Q: The target is a plasmid stabilization protein from Flavobacterium: MAARRIVWTVSAKLQLKAIFEYFNFRNKSKSYSLKLNRLIQTELKIVLQQPNIGKKTNSINVRGLLIENYYIFYEINETHIIILSVWDTRQDPKRLDF

The starting binder is an antibody Fv, numbered sequentially along each chain: VH: EVKLVESGGGLGQPGGSLRLSCATSGFTLKDSFMNWARQPPGKALEWLGFIIAEKYESTTEYSASVKGRFTISRDNSQGILYLQMNTLRAEDSATYYCAREGERSLEYWGQGTSVTVSS VL: DVLMTQTPLSLPVSLGDQASISCRFSQSSLLLYNPNNLEWYLQKSGQSPKLLIYKASNRASGVPDRFSGSGSGTDFTLKISRVEAEDLGVYYCFQTMQLPYTFGGGTKLEIK

In silico complex, binder last:
């Protein structure tokens, strides 16, 4: 029943931008970044309808959704879904704050 | 009761600056999503931008017309929302409103403060 | 940029008439949007806007049931079943589906 709106934090936007820039430079192509962006948008559309689809975290209202090699961490509140961070699963998981 | 009161409007010069204030009460500003909008005389409302809750890094977003020139900020201890307006233009002449998001949308509006930028 | 086309710009009515106001959303991108986040506001002369409808069809608290919103995707409508004097003013649609958020151009509801 809740009609929520997706909003991205500065940190999450910068993390995603850095990922796109890394692959664009490494691959000399925007192909993977465009694919990743499409996958993220598709999954966030599902999260709007099914907010609890992501994996539970140590924070009661924060979920992690795996897309390719990245977790998208988001918080659910009554009015919004807040995209908190984009975490590379190949980094040390002990550094997650959730 | 939620209250929003804008102030700091007046006469500005092209290329100059003004800072608008929105005094808030009846809610916790640091936890709130706040918006600015404006309305030139006899024209339609225009959304300018928002600032979201402090726990979400006080993330801001702006309309293309003001991005790079205007900055939204707040003083959570005093309960005051700000709009810093730099590089003023004649087309910035308008009544400026602050608005707070309620459960779904912009349920709470101030009464506005007038800005005139002389040519 | 997102374009909101609101029609008509002026809507003269007699009290008791039915009124209908239209907004069309013109998307610049299908990425990063919140579907059907369309709102309706009434601004009376000398006053701040007041929320009437959110998420296309939900009435805000205290809004009479003679106001109804409908539509989805790109086309949205506000209807007033029986116009009363207190309903006169300028109506705005507002989209929060895609950044930057935008208002429609407004519809002035006025007596013939």
């Amino acid at each position: 029943m809740a009609a929520r709106r997706i909003v991205w934090t500065v940190s999450a936007k910068l993390q995603l931008k850095a990922i796109f820039e890394y692959f664009n430079f490494r691959n000399k192509s925007k192909s993977y970044s465009l694919k990743l962006n499409r996958l993220i948008q598709t999954e966030l559309k599902i999260v709007l309808q099914q907010p609890n689809i992501g994996k539970k975290t140590n924070s009661i209202n924060v979920r992690g959704l795996l897309i390719e090699n990245y977790y998208i961490f988001y918080e659910i509140n009554e009015t919004h879904i807040i995209i908190l961070s984009v975490w590379d699963t190949r980094q040390d998981p002990k550094r997650l704050d959730f | 009761e939620v209250k929003l009161v804008e102030s700091g409007g007046g006469l500005g010069q092209p290329g100059g600056s003004l800072r608008l204030s929105c005094a808030t009460s009846g809610f916790t500003l640091k936890d709130s999503f706040m918006n600015w909008a404006r309305q030139p005389p006899g024209k339609a409302l225009e959304w300018l931008g928002f600032i979201i809750a402090e726990k979400y890094e006080s993330t801001t977003e702006y309309s293309a017309s003001v991005k790079g020139r205007f900055t939204i900020s707040r003083d959570n201890s005093q309960g005051i929302l700000y709009l810093q307006m730099n590089t003023l233009r004649a087309e910035d002449s308008a009544t400026y409103y602050c608005a707070r998001e309620g459960e779904r949308s912009l349920e709470y509006w101030g009464q506005g403060t007038s800005v005139t930028v002389s040519s | 940029d997102v374009l909101m086309t609101q029609t008509p710009l002026s809507l003269p009515v007699s009290l008791g008439d039915q009124a209908s106001i239209s907004c069309r959303f013109s998307q610049s991108s299908l990425l990063l949007y919140n579907p059907n986040n369309l709102e309706w506001y009434l601004q009376k002369s000398g006053q701040s806007p007041k929320l009437l409808i959110y998420k296309a069809s939900n009435r805000a608290s205290g809004v009479p049931d003679r106001f109804s919103g409908s539509g989805s995707g790109t086309d949205f409508t506000l209807k007033i079943s029986r116009v009363e004097a207190e309903d006169l003013g300028v109506y705005y649609c507002f989209q929060t589906m895609q950044l930057p958020y935008t208002f429609g151009g407004g519809t002035k509801l006025e007596i013939k």

Where does it sit?

A: VH covers the target's V7, T9 to K13, and a strand surface made of E75, H80, I82 and L84. VL meets A3, R5 and I6 near the N-terminus. All structures and binding outcomes here are computed, not measured.

Q: Does VH F33L, in CDR-H1, strengthen the hold on the target?

A: No, predicted binding gets much weaker. F33 rests against the target's H80 and I82, and with leucine no reliable pose emerges. That surface probably needs a broad, flat ring.

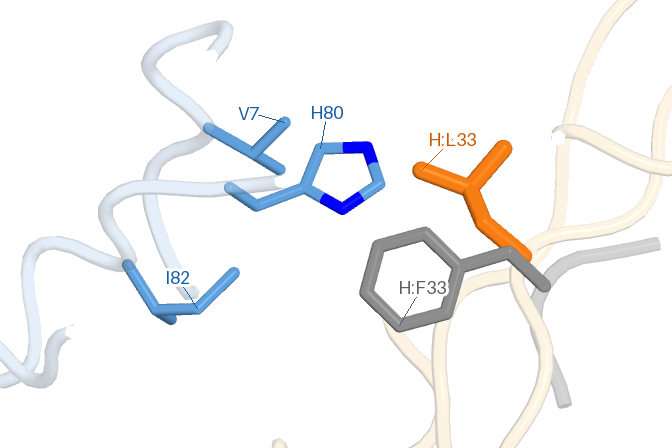
VH F33L near the target's V7, H80 and I82, with the old side chain gray, the new one orange and target residues blue. The close-ups each come from a single predicted structure, whose polar contacts are dashed; some don't hold up in repeat predictions, and the text doesn't count them.

Q: Is VL T96S, in CDR-L3, an improvement or a regression?

A: A predicted regression. Threonine packs against the target's R5, whereas serine hydrogen-bonds to it, and VH F33 loses touch with I82. The new bond apparently cannot replace the packing that threonine's methyl supports.

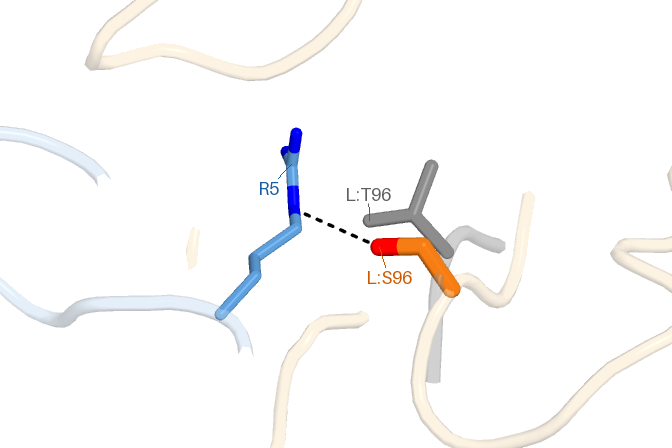
VL T96S beside the target's R5.

Q: Can you tell me whether VH E57H with T59Y, in CDR-H2, improves or worsens binding?

A: The pair worsens predicted binding sharply, leaving the placement uncertain. E57 hydrogen-bonds to the target's S11 and the backbone of V10 and S11. T59 packs against T9 and V10 and also bonds to V10's backbone. Bulky rings may disrupt this network, though neither mutation can be blamed individually.

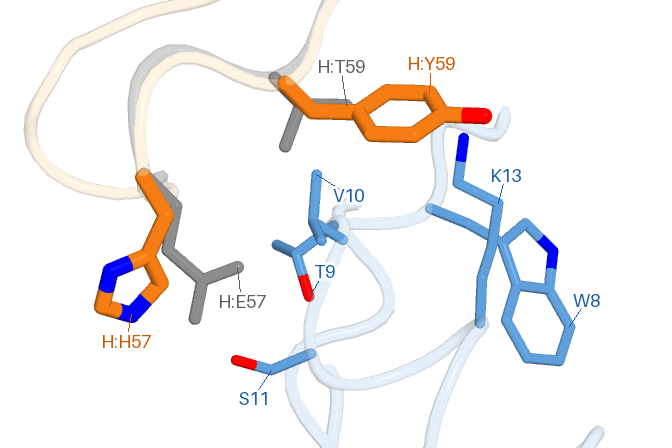
VH E57H and T59Y, laid onto the earlier pose, with target residues W8 to S11 and K13.

Q: Estimate whether VL N37G, in CDR-L1, improves, impairs or maintains binding.

A: It likely impairs it. Asparagine only grazes the target's R5 and glycine makes no lasting contact, but VL N34 loses its hydrogen bond to the target's I6 backbone. N37 may help shape the loop.

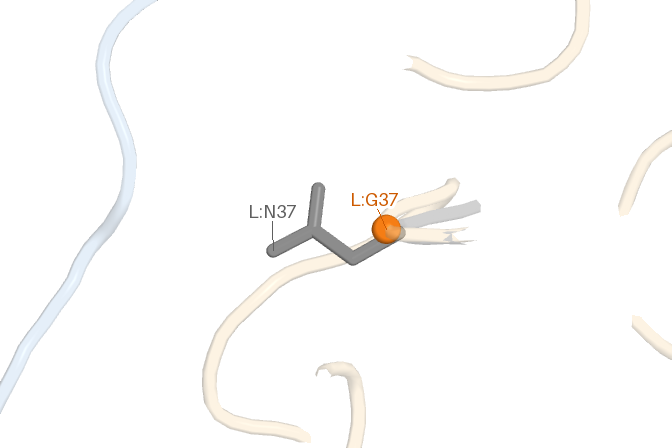
VL N37G, with the old binder laid onto the new pose and no target residue near enough to draw.

Q: Does VL L31G, in the same loop, strengthen the hold?

A: Yes, predicted binding strengthens, making this the running best. Leucine brushes the target's N37 and Q41, while glycine brushes K45. Elsewhere, VH F50 now packs against V7, and VL N34 and N37 against A3, although N34's bond to I6 goes. Glycine perhaps lets the loop settle differently.

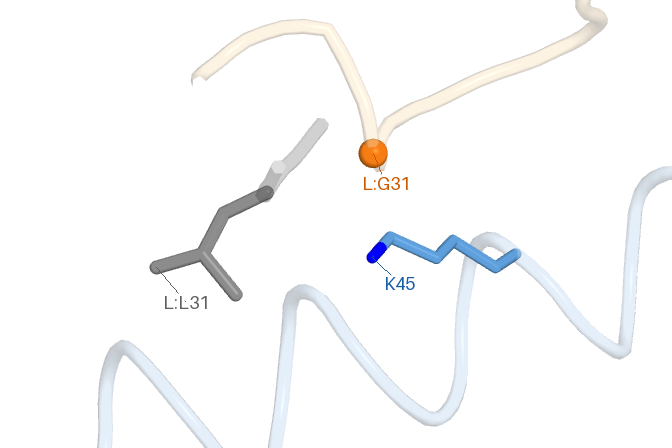
VL L31G near the target's K45, with the old binder laid onto the new pose.

Q: Is VH F33I an improvement or a regression over that running best?

A: A large predicted regression. Isoleucine keeps the contact with the target's H80 but loses I82. Hydrophobicity alone seems insufficient without the ring's reach.

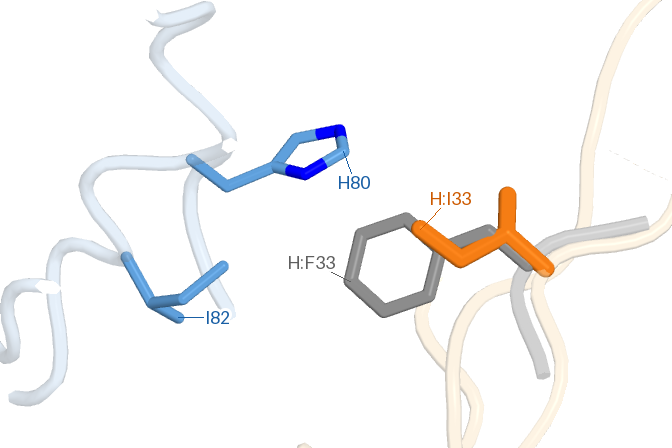
VH F33I beside the target's H80 and I82.

Q: Does VH E103V, in CDR-H3, improve or worsen binding?

A: Neither; it looks neutral in the prediction and is not kept. Glutamate lies near the target's likewise negative E78, while valine packs against E78 and T79. Burying part of a charged side chain may offset the relief from repulsion.

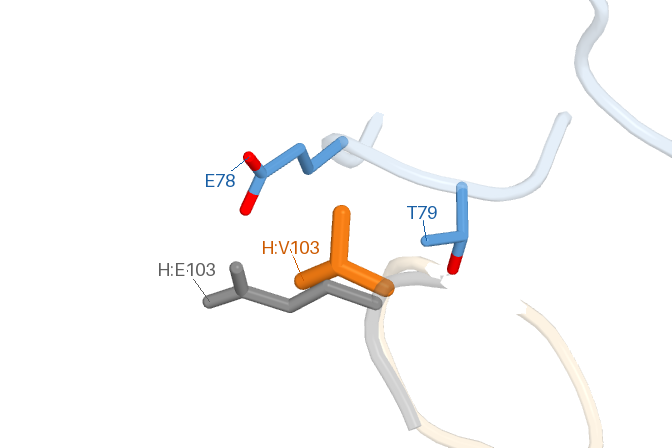
VH E103V beside the target's E78 and T79.

Q: Estimate the effect of VH F33L, now alongside VL G31.

A: It likely impairs binding severely. Again, replacing the ring that spans the target's H80 and I82 leaves no dependable pose, so the CDR-L1 change does not appear to compensate.

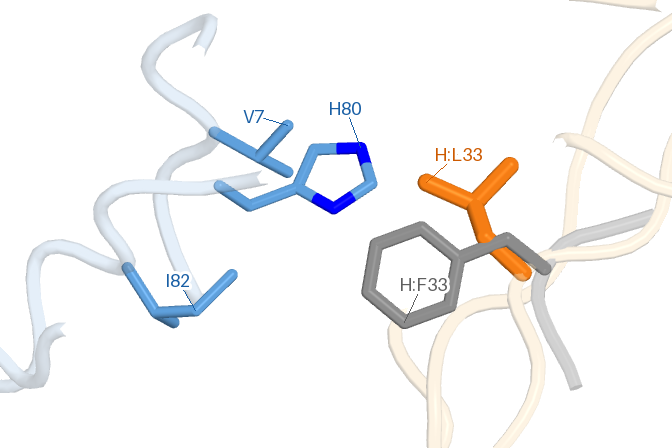
VH F33L near the target's V7, H80 and I82.

Q: Does VL Y33A, in CDR-L1, strengthen the hold?

A: No, predicted binding stays roughly where it was, and tyrosine remains. In the running best it packs against the target's I6 and L48 and hydrogen-bonds to Q41, whereas alanine merely skims K45 and L48. The contacts do not explain why losing so much costs so little.

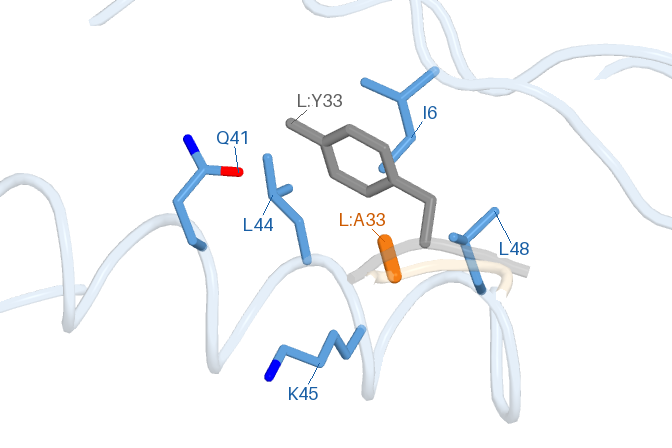
VL Y33A with the target's I6, Q41, L44, K45 and L48.

Q: Is VH E103K with VL L32V an improvement or a regression?

A: A predicted improvement, and both carry forward into the running best. VH K103 packs against the target's E78 and turns repulsion into a salt bridge. In CDR-L1, L32 hardly reaches K45, but V32 nestles among I6, Q41, L44, K45 and L48, its backbone hydrogen-bonding to Q41. VH I52 loses contact with V7. Charge pairing and a compact hydrophobic fit both plausibly help, but their shares cannot be separated.

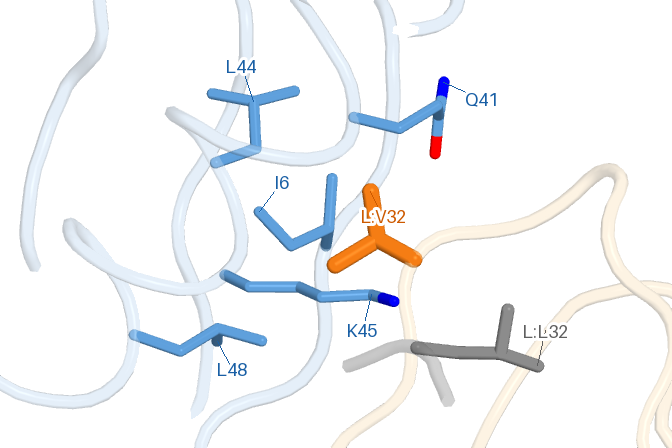
VL L32V with the target's I6, Q41, L44, K45 and L48.

Q: Can you tell me whether VH Y56R with T59V, in CDR-H2, improves or worsens binding?

A: The pair greatly worsens it in the model. Y56 hydrogen-bonds to the target's E75 and packs against E75, I82 and L84, while arginine only grazes F98. V59 lacks threonine's hydroxyl and just brushes T9. The pose shifts, breaking VH K55's salt bridge to E75 and VH E57's bonds to the V10 and S11 backbone. New contacts with V7, H80 and A2 do not make up for it.

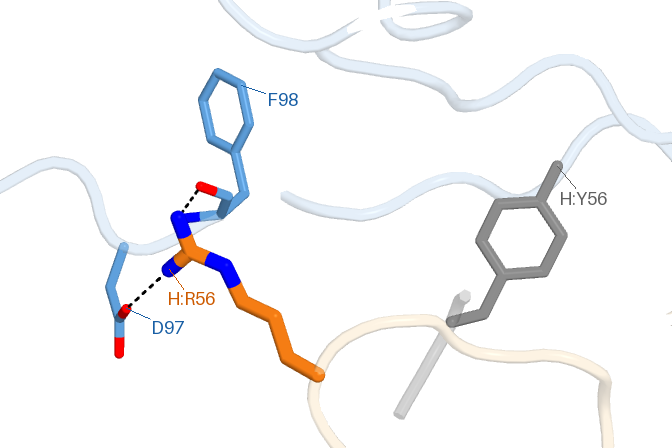
VH Y56R near the target's D97 and F98, with the old binder laid onto the new pose.

Q: Estimate whether VL L30D, in CDR-L1, improves, impairs or maintains binding.

A: It likely maintains it, and leucine stays. Leucine lightly touches the target's Q41, and aspartate its N37 and Q41. The position seems peripheral enough to tolerate either chemistry.

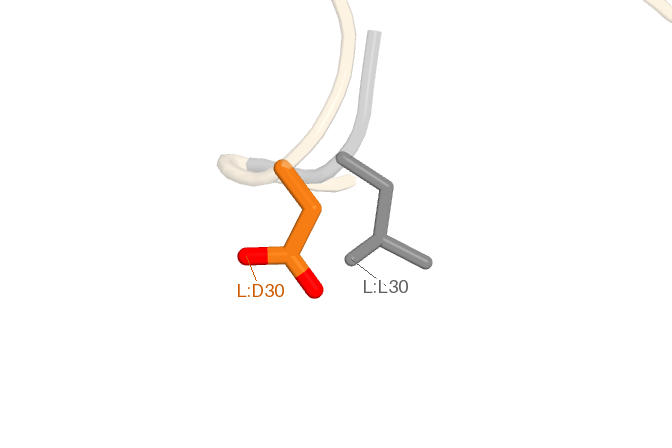
VL L30D, with no target residue near enough to draw.

Q: Does VL Y101R, in CDR-L3, strengthen the hold?

A: No, predicted binding falls steeply. Tyrosine only skims the target's R5 and V7, and arginine only V7. However, VH F50 loses its packing on V7, VH K103 its packing on E78, and VL N37 its bond to R4's backbone, despite gains at V7, H80 and I6. Tyrosine may brace the surrounding loops, and a positive charge may be unwelcome near R5.

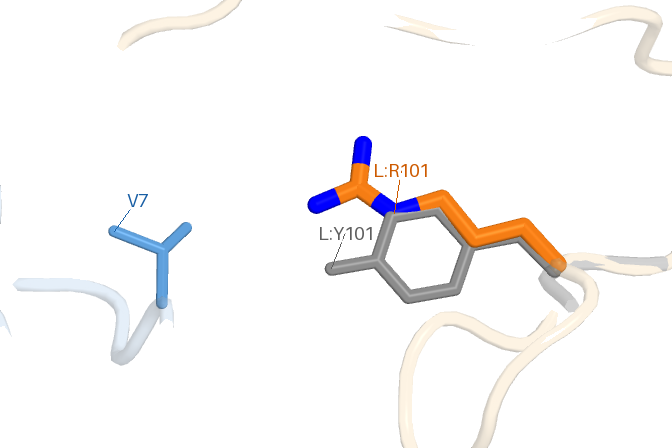
VL Y101R near the target's V7, with the old binder laid onto the new pose.

Q: Is VH T59I alone an improvement or a regression?

A: A large predicted regression, with no trustworthy pose. Isoleucine is branched like threonine, but its side chain cannot hydrogen-bond to the target's V10 backbone. Together with the tyrosine and valine variants, this suggests a need for a small side chain bearing a hydroxyl.

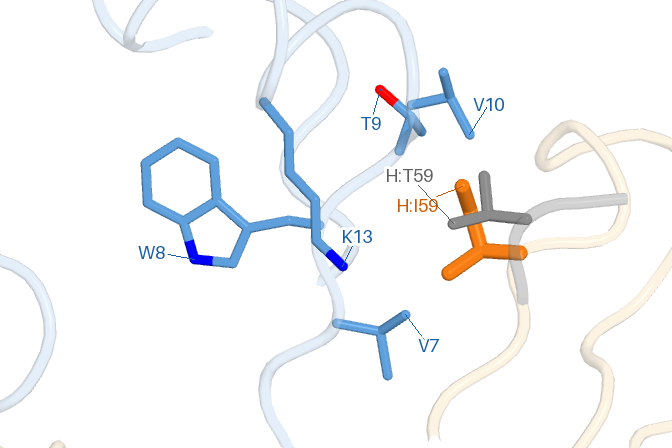
VH T59I with target residues V7 to V10 and K13.

Q: Does VH Y56N with VL Q27D improve or worsen binding?

A: It worsens modelled binding markedly. VH N56 retains the hydrogen bond to the target's E75 and contact with I82, but loses the packing against E75 and L84. VL position 27, in CDR-L1, stays clear of the target either way. The missing ring is the likelier cause, though it is not isolated.

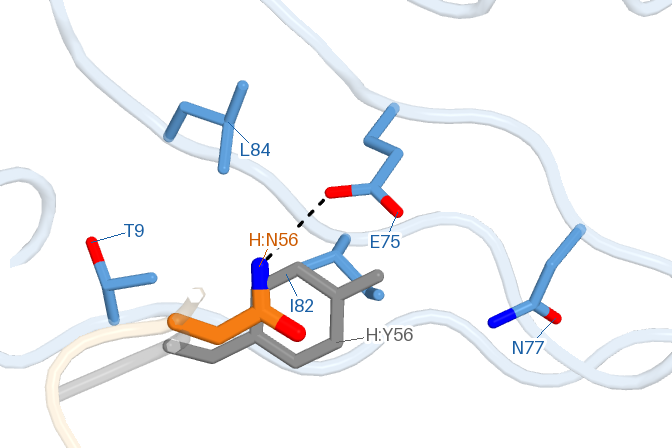
VH Y56N with the target's T9, E75, N77, I82 and L84.

Q: Estimate the effect of VH E101G with VL Y33R.

A: They likely impair binding severely. In CDR-H3, glycine gives up E101's hydrogen bond to the target's H80. VL Y33 now only grazes K45 and L48, and arginine only L48. VH I52 regains V7, to no avail. The lost bond, a looser CDR-H3 or positive charge near K45 could each contribute.

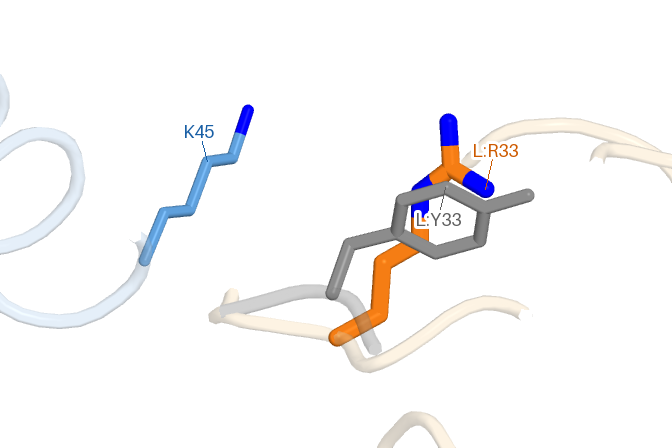
VL Y33R near the target's K45.

Q: Which design is best overall?

A: The one with VL L31G, VL L32V and VH E103K, predicted to bind far better than the start, with a confidently modelled interface: VH: EVKLVESGGGLGQPGGSLRLSCATSGFTLKDSFMNWARQPPGKALEWLGFIIAEKYESTTEYSASVKGRFTISRDNSQGILYLQMNTLRAEDSATYYCAREGKRSLEYWGQGTSVTVSS VL: DVLMTQTPLSLPVSLGDQASISCRFSQSSLGVYNPNNLEWYLQKSGQSPKLLIYKASNRASGVPDRFSGSGSGTDFTLKISRVEAEDLGVYYCFQTMQLPYTFGGGTKLEIK

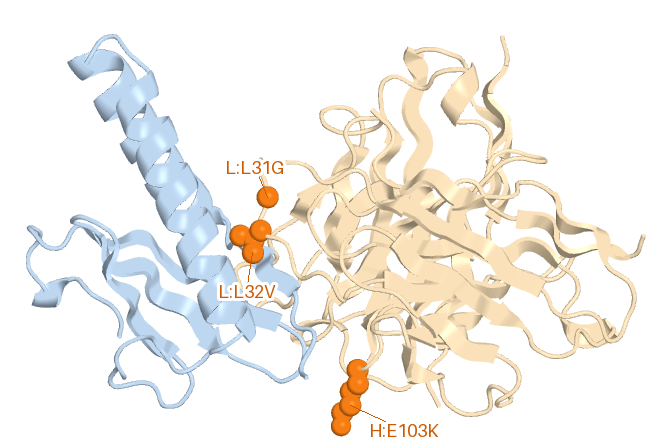
The final complex, with the target pale blue, the binder pale orange and side chains that differ from the start as orange spheres.

Q: What does this target want from a binder?

A: The predictions favor aromatic rings at VH F33 and Y56 over the target's strands, and hydrogen bonds from VH E57 and T59 to V10 and S11. The favored design pairs charges: VH K55 with the target's E75, VH E61 with K13, VH K103 with E78, and VL E39 with R5. It also keeps VH E101 against H80 and VL T96 against R5. In CDR-L1, it places glycine at 31 beside a compact valine at 32 that meets the target's helix.

The predictions disfavor aliphatic replacements for VH F33 or T59, serine at VL 96, glycine at VL 37 and arginine at VL 101. Even a residue that scarcely touches the target may support the contacts around it.